# Editing a minibinder against a DUF4252 domain-containing protein

The target was a DUF4252 domain-containing protein from Bacteroidota, possibly a single domain of it.

Target sequence: MIRKLLISLTLLFVISSATIAQESLTLTLATFNKWSKVVSNTGFPLTESFNDGKVEYRAKFMLSMEKAFIVRVTPLSSFESLISTLHNFERYLWNGYNVVYGNVNNTTFLIIEVPENKLIFSIKVEEKMKKLDLEELAENVKFRQLKPVAAPVKK

The starting design was a helical minibinder of 86 residues: DERRRRRRGSFFFRWIKRRADELIRDIERLIRELEQKGKTPGVDKLERELEYYKRQARRTKDPEEIIRLQKRLFRLLMELYEILKR

Structure prediction before any mutation:
């Protein structure tokens, strides 16, 4: 009985929170899973993945026994909401992308606005890491390959 | 293109190399633990493979090669864990 009530309250909370961010990812789960396999086969074993409907994909990749990085993919509309929860961060232009870099409690993050793919690509690493190194990690995991299915555009 | 990649990779190379070195040390600790419990022929083979990967990691200047070596090192770690569980 208490479990059913808790499940109901959790569902209502999730629905209420989701009403603010109604935009869905256009990236398919199949494409995200294919990309995560490519990253894993490159040399960063995938240890966890998560899919919360079409509002978030998450994947955790190993760096060593005790260290990993986590990738989050969220809808493009989530950029300002994500930034609003951050304290110490730097916002700048990198290779034509709007990005946010920062550190919180021995955790380093890079948040990339990728308008061509209609998504936000985020990396979080549980260690202090320089801006240039985290940018290079994003390049090495080929974040641009997370492309939604699009109709051909004739010009 | 190779010159641009090598120049950008100098900071990242050190970072990814440090991660690989941590993984190598994790494997070495596990090998020592297995040796204290009674070395088996399977551990000797995996230790030789580790030494081969360590030499490759020292020779390369390419972070992509270090990343590929990490895949092999993770497989080696998992094989050693299977022996430990026996």
């Amino acid at each position: 009985m208490i479990r059913k009530l808790l499940i109901s309250l959790t569902l209502l909370f999730v629905i209420s929170s989701a009403t603010i961010a109604q935009e869905s990812l256009t990236l398919t789960l199949a494409t995200f899973n294919k990309w995560s396999k490519v990253v894993s086969n490159t040399g960063f074993p995938l240890t966890e993945s998560f899919n919360d409907g079409k509002v978030e994909y998450r994947a955790k990749f190993m760096l060593s026994m005790e260290k990993a990085f986590i990738v989050r993919v969220t809808p493009l509309s989530s950029f300002e909401s994500l930034i609003s929860t951050l304290h110490n961060f730097e916002r700048y232009l990198w290779n034509g992308y709007n990005v946010v870099y920062g550190n919180v409690n021995n955790t380093t993050f890079l948040i990339i606005e990728v308008p061509e793919n209609k998504l936000i690509f985020s990396i979080k690493v549980e260690e202090k890491m320089k801006k240039l190194d985290l940018e290079e990690l994003a390049e090495n995991v080929k974040f641009r390959q997370l492309k939604p299915v699009a109709a051909p555009v004739k010009k | 293109d190779e010159r641009r990649r090598r120049r950008r990779g100098s900071f990242f190379f050190r970072w990814i190399k440090r991660r690989a070195d941590e993984l190598i040390r994790d494997i070495e600790r596990l090998i020592r633990e297995l040796e204290q419990k009674g070395k088996t022929p399977g551990v000797d083979k995996l230790e030789r493979e580790l030494e081969y990967y360590k030499r490759q990691a020292r020779r390369t200047k390419d972070p992509e090669e270090i990343i590929r070596l990490q895949k092999r090192l993770f497989r080696l770690l998992m094989e050693l864990y299977e022996i430990l569980k026996r």

The target site combined a hydrophobic patch (Phe44, Pro45, Met62, Leu63, Met129 and Leu137) and the loop residue Met65 with polar residues, including Ser64, Lys67, Glu127, Asp133 and Glu136. The binder met it mainly through its second and fourth helices.

All structures and outcomes here were computed, and remain plausible but untested predictions. Each step edited the best binder so far, called the parent, and was compared with it. Below, residues belong to the binder unless assigned to the target.

## Phe12Thr

The first step put threonine in place of Phe12, which lay against target Glu136, Leu137 and Asn140 and made a backbone hydrogen bond to target Asp133. Predicted affinity was far lower, and the edit was dropped. The variant could not be placed reliably, perhaps because a short, polar side chain covers this surface poorly.

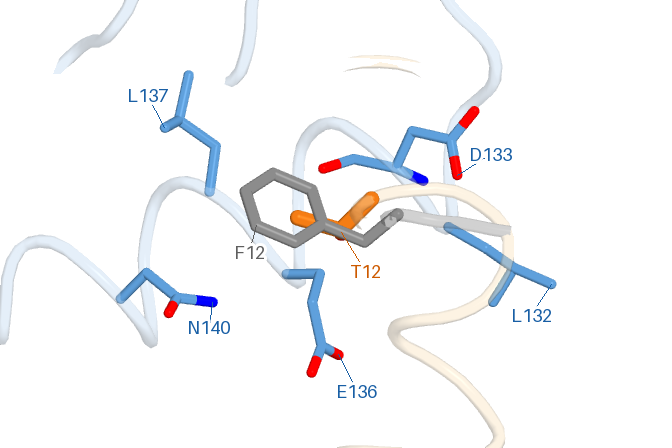
Phe12Thr overlaid on the parent's pose near target Glu136, Leu137 and Asn140, with the old side chain gray, the new one orange and target residues blue. Throughout, dashed lines are the polar contacts of just the one model drawn; the text follows the consensus of the predictions, so the two can differ.

## Arg8His/Asp26Asn

Arg8 had no stable contact, whereas Asp26 touched target Met65. The double variant ranked far worse and was discarded. Its binding mode was uncertain, and neither edit could be blamed alone.

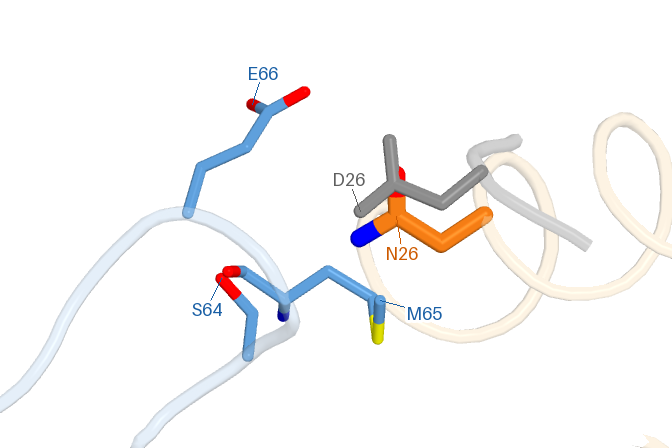
Asp26Asn beside target Ser64, Met65 and Glu66.

## Lys71Gln

Lys71, in the fourth helix, rested against target Asn41. With glutamine the design ranked worse, so lysine stayed. No dependable complex emerged, although lysine's reach or charge may have mattered.

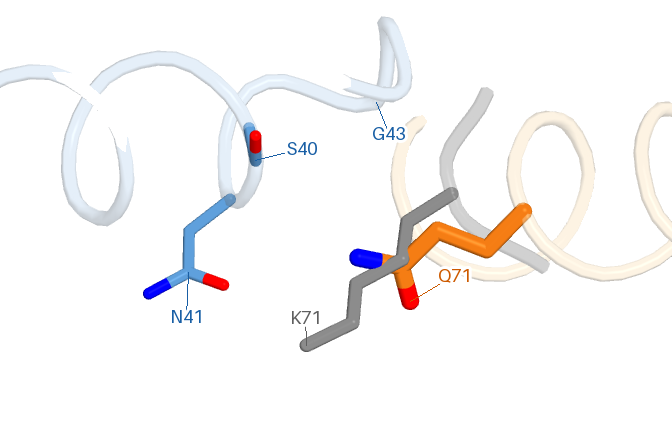
Lys71Gln near target Ser40, Asn41 and Gly43.

## Phe11Leu/Phe12Tyr/Arg19Lys

Phe11 grazed target Asp133, and Phe12 covered the surface around target Leu137. Arg19 touched target Leu63 and Lys67 and formed a salt bridge with target Glu127. Together the edits gave far lower predicted affinity and were rejected. The geometry was unresolved, leaving the cause open.

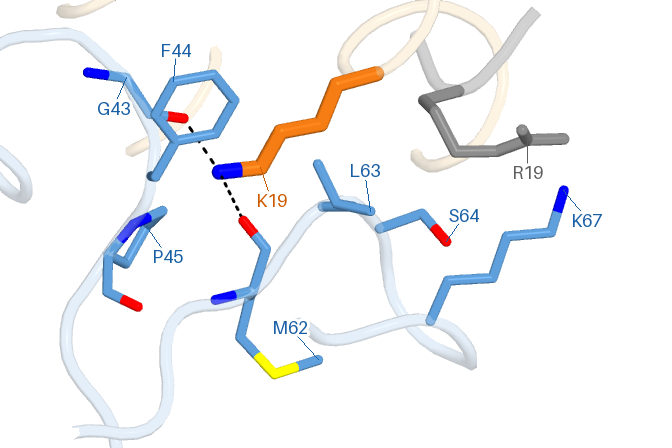
Arg19Lys with target Phe44, Leu63, Ser64 and Lys67.

## Phe74Asp

Aspartate replaced Phe74, whose ring sat on target Pro45, Met62, Leu63 and Ser64. The variant ranked worse, and the parent stood. Its placement was doubtful, but a small charged group probably suited this largely nonpolar patch poorly.

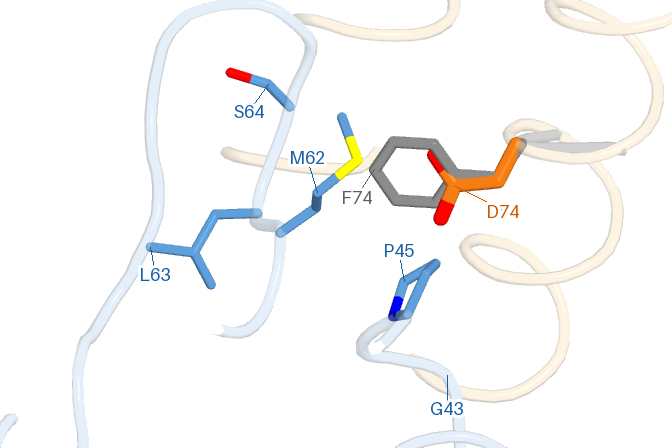
Phe74Asp overlaid on the parent's pose, with target Pro45, Met62 and Leu63.

## Arg3Glu/Ile16Arg/Arg19Tyr

Arg3 made no lasting contact, and Ile16 touched target Phe44. Arg19 paired with target Glu127 but also lay near the positive charge of target Lys67. This combination ranked far better and became the parent.

Arg16 kept the contact with target Phe44 and added a hydrogen bond to the backbone of target Thr42. Tyr19 lay against target Leu63, Ser64 and Lys67 and hydrogen-bonded to target Glu127, plausibly relieving charge repulsion while preserving a polar link. Glu3 had no steady partner, while Arg8, Glu22 and Lys71 gained contacts with target Glu136, Ser64 and Thr42, respectively. Positions 16 and 19 offered the likeliest explanation, though no edit was isolated.

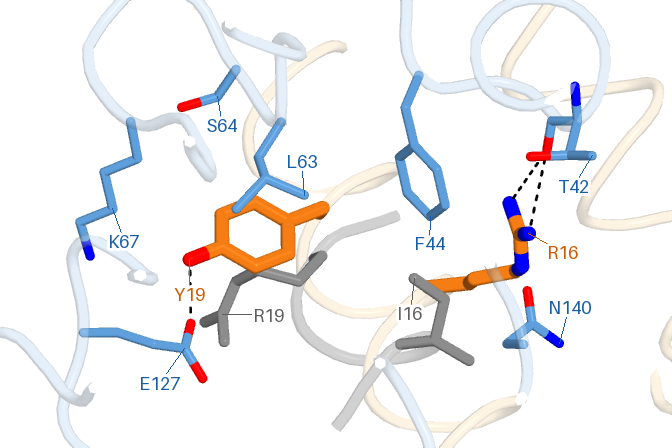
Arg19Tyr and Ile16Arg among target Thr42, Phe44, Leu63, Lys67 and Glu127.

## Leu23Val

Leu23, which touched target Ser64, was shortened to valine. Predicted affinity was higher, and the edit was carried forward. Val23 met the same serine, so the contacts did not explain the gain.

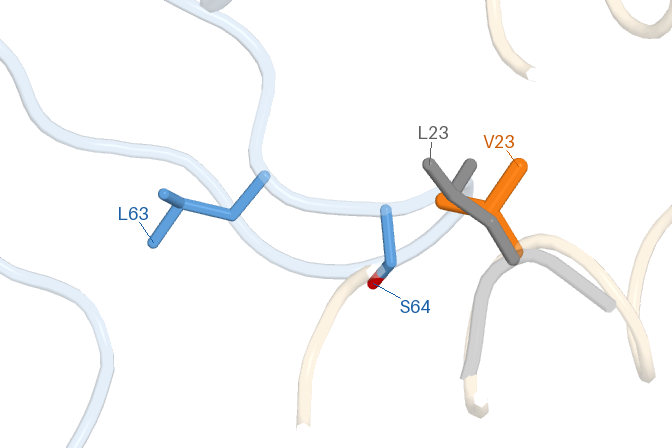
Leu23Val next to target Leu63 and Ser64.

## Arg16His/Tyr19Lys

In the parent, Arg16 engaged target Thr42 and Phe44, while Tyr19 spanned target Leu63, Ser64, Lys67 and Glu127. Replacing both made the design rank far worse, and neither edit was kept.

His16 still touched target Phe44 but lacked the backbone hydrogen bond. Lys19 retained target Leu63 and formed a salt bridge with target Glu127, yet both it and Glu22 lost target Ser64. The new charge pair apparently could not offset the lost packing and hydrogen bonds.

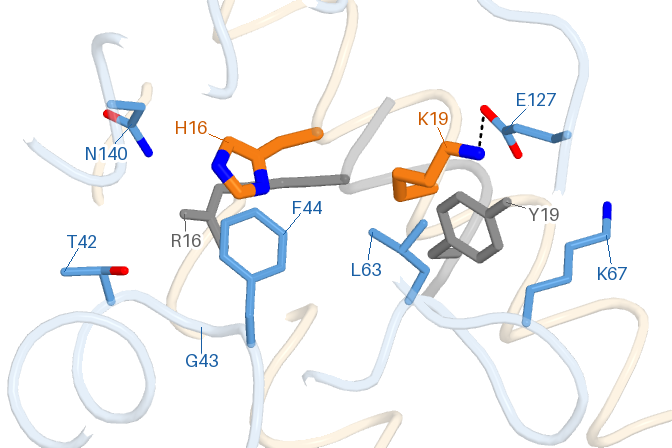
Tyr19Lys and Arg16His with target Thr42, Phe44, Leu63 and Glu127.

## Arg7Phe/Val23Tyr/Phe74Tyr

Arg7 had no regular partner, Val23 touched target Ser64, and Phe74 covered target Gly43, Pro45, Met62 and Leu63. Predicted affinity fell sharply, leaving the parent in place. No trustworthy arrangement was found; crowding at position 23 or burial of a hydroxyl at 74 were possible causes.

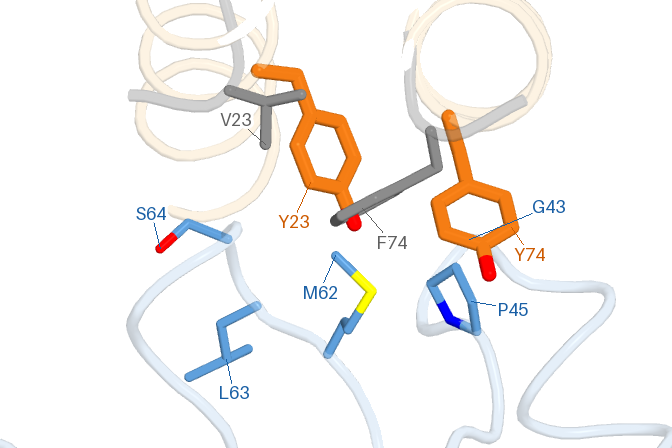
Phe74Tyr and Val23Tyr near target Pro45, Met62, Leu63 and Ser64.

## Phe12Met/Glu22Val

Phe12 now contacted target Leu137 and Asn140, and Glu22 hydrogen-bonded to target Ser64. The pair of edits ranked better and passed into the parent.

Met12 kept the ring's contacts, reached target Phe44 and Glu136, and made a backbone hydrogen bond to the latter. Val22 stayed against target Ser64 without a hydrogen bond. Flexible methionine may have fitted the surface more closely than a rigid ring, although valine could also have contributed.

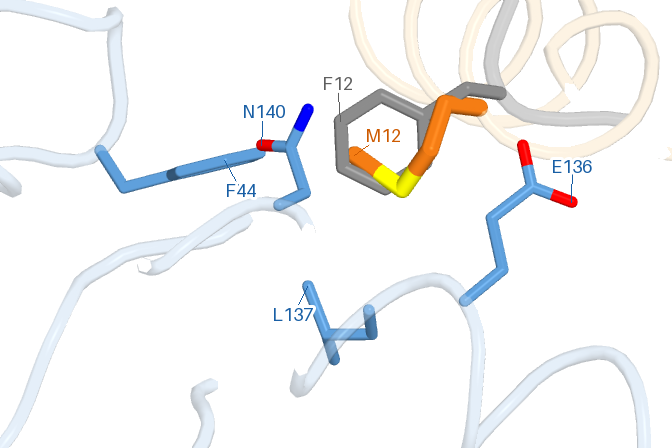
Phe12Met with target Phe44, Glu136, Leu137 and Asn140.

## Trp15Phe/Ala20Ser/Met78Phe

Trp15 lay against target Phe44, Leu63 and Leu137 and hydrogen-bonded to target Glu127; Ala20 and Met78 had no persistent contacts. The ranking was essentially unchanged, and the parent was retained.

Phe15 exchanged target Glu127 for target Met129, Phe78 reached target Pro45 and Met62, and Ser20 found no partner. Met12 lost its backbone hydrogen bond. Gains and losses may have balanced, or each may have been small.

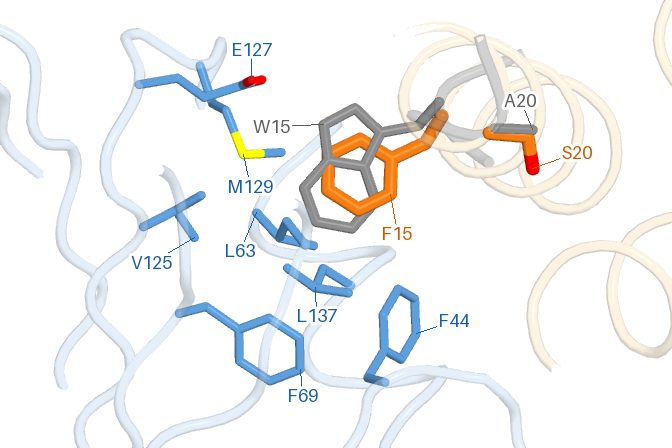
Trp15Phe and Ala20Ser with target Phe44, Leu63, Glu127 and Met129.

## Trp15Phe/Arg25Glu/Arg86Ser

The same replacement of Trp15 on the hydrophobic patch was joined by edits at Arg25 and Arg86, neither in steady contact. Predicted affinity stayed about level, and the edits were not adopted. Phe15 touched target Phe44, Leu63 and Met129, suggesting that tryptophan's hydrogen bond was dispensable.

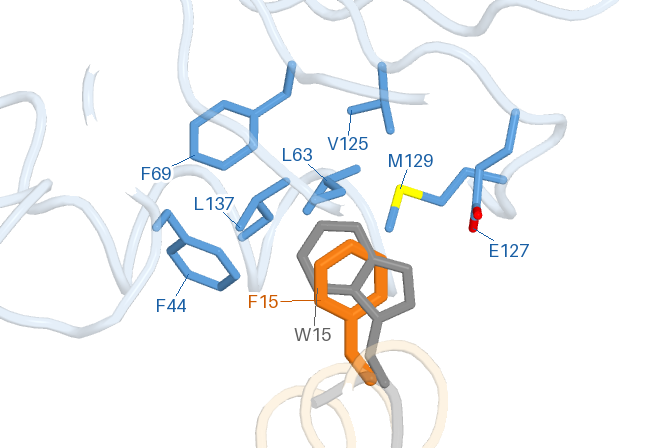
Trp15Phe near target Phe44, Leu63, Met129 and Leu137.

## Ser10Thr/Asp26Gly

Ser10 only brushed target Glu136, while Asp26 lay against target Met65 and hydrogen-bonded to its backbone. The variant ranked far worse and was set aside. Its position on the target was uncertain. Glycine would remove the side-chain bond and might loosen the helix, but an effect of Thr10 could not be excluded.

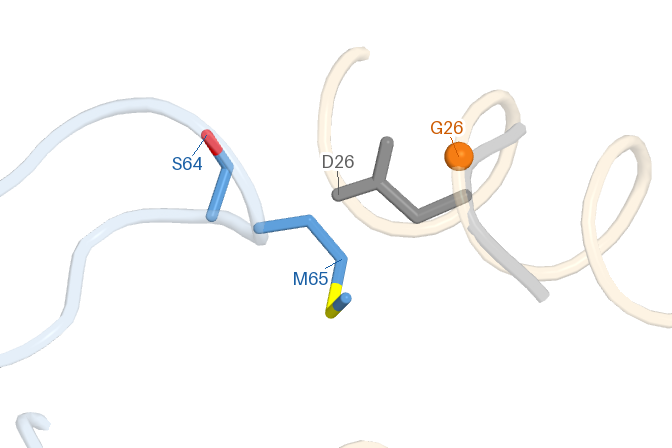
Asp26Gly overlaid on the parent's pose beside target Ser64 and Met65.

## Trp15Tyr

This step changed only Trp15, the partner of target Phe44, Leu63, Glu127 and Leu137. The design ranked about the same, so tryptophan remained. Tyr15 kept target Leu63 and the hydrogen bond to target Glu127, trading target Phe44 and Leu137 for target Met129. The site seemed to accept different aromatic rings.

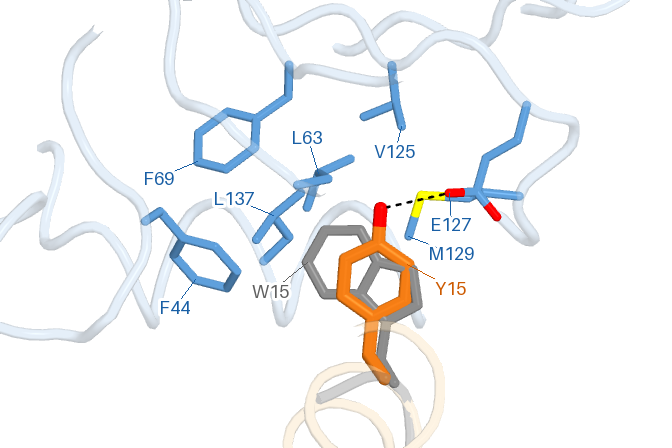
Trp15Tyr among target Leu63, Glu127 and Met129.

## Met12Leu/Leu77Glu

Met12 contacted target Phe44, Glu136, Leu137 and Asn140, and Leu77 leaned on target Met65. Predicted affinity was far lower, and both edits were dropped.

Leu12 no longer reached target Phe44. Glu77 hydrogen-bonded to the backbone of target Met65, but Asp26 lost its hold on that residue and Val22 left target Ser64. Poorer packing at position 12, competition between the two carboxylates, or both could have been responsible.

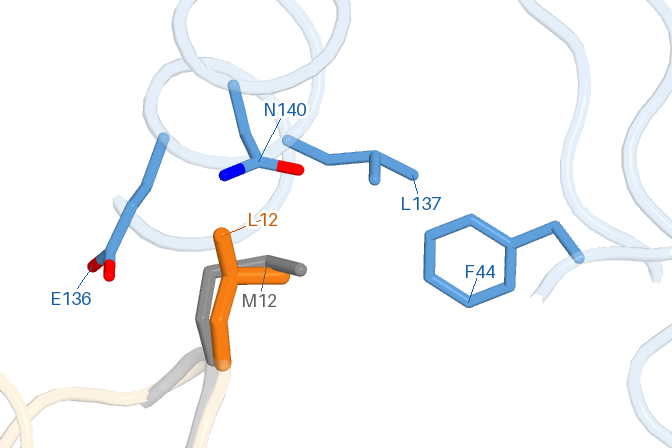
Met12Leu with target Phe44, Glu136, Leu137 and Asn140.

## Arg7Glu/Trp15Phe/Glu64Lys

In this parent Arg7 formed a salt bridge with target Asp133, Trp15 occupied the hydrophobic patch, and Glu64 lacked a stable contact. The ranking hardly moved, and the parent was kept. Glu7 lost the salt bridge, Lys64 found no partner, and Phe15 again met target Phe44, Leu63 and Met129. The bridge therefore probably contributed little.

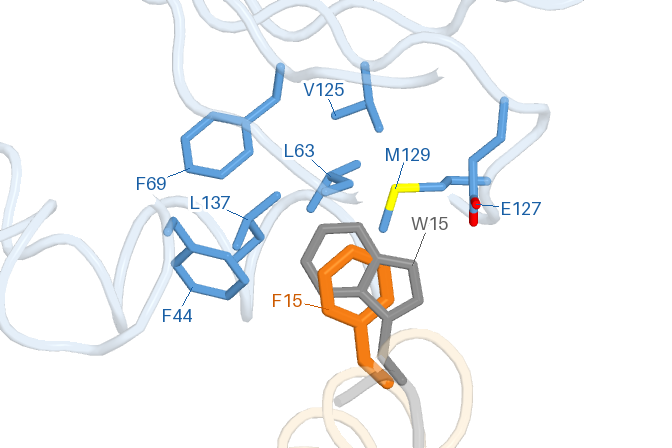
Trp15Phe beside target Phe44, Leu63 and Met129.

## The resulting design and the target's preferences

The best design carried Arg3Glu/Phe12Met/Ile16Arg/Arg19Tyr/Glu22Val/Leu23Val. It ranked far better than the start, with a confidently predicted interface.

Final sequence: DEERRRRRGSFMFRWRKRYADVVIRDIERLIRELEQKGKTPGVDKLERELEYYKRQARRTKDPEEIIRLQKRLFRLLMELYEILKR

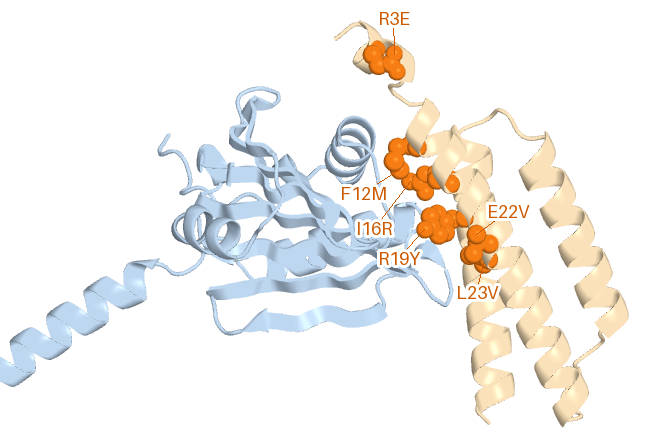
The whole final complex, with the target pale blue, the binder pale orange and side chains that differ from the start as orange spheres.

The predictions favored nonpolar cover for the target's hydrophobic patch: methionine at binder position 12, an aromatic ring at 15 and phenylalanine at 74. Alongside these, they favored side chains that both pack and hydrogen-bond, with Arg16 reaching the backbone of target Thr42 and Tyr19 reaching target Glu127 without bringing a positive charge near target Lys67. Valines at 22 and 23 suited target Ser64, Lys71 met target Asn41, and Asp26, Leu77 and Tyr81 held target Met65.

Single edits argued against threonine at 12, glutamine at 71 and aspartate at 74. Combined edits argued, less certainly, against lysine at 19, a bulky ring at 23, an acid at 77 and the replacement of Asp26. Overall, predicted affinity seemed to depend more on close packing and well-placed hydrogen bonds than on salt bridges.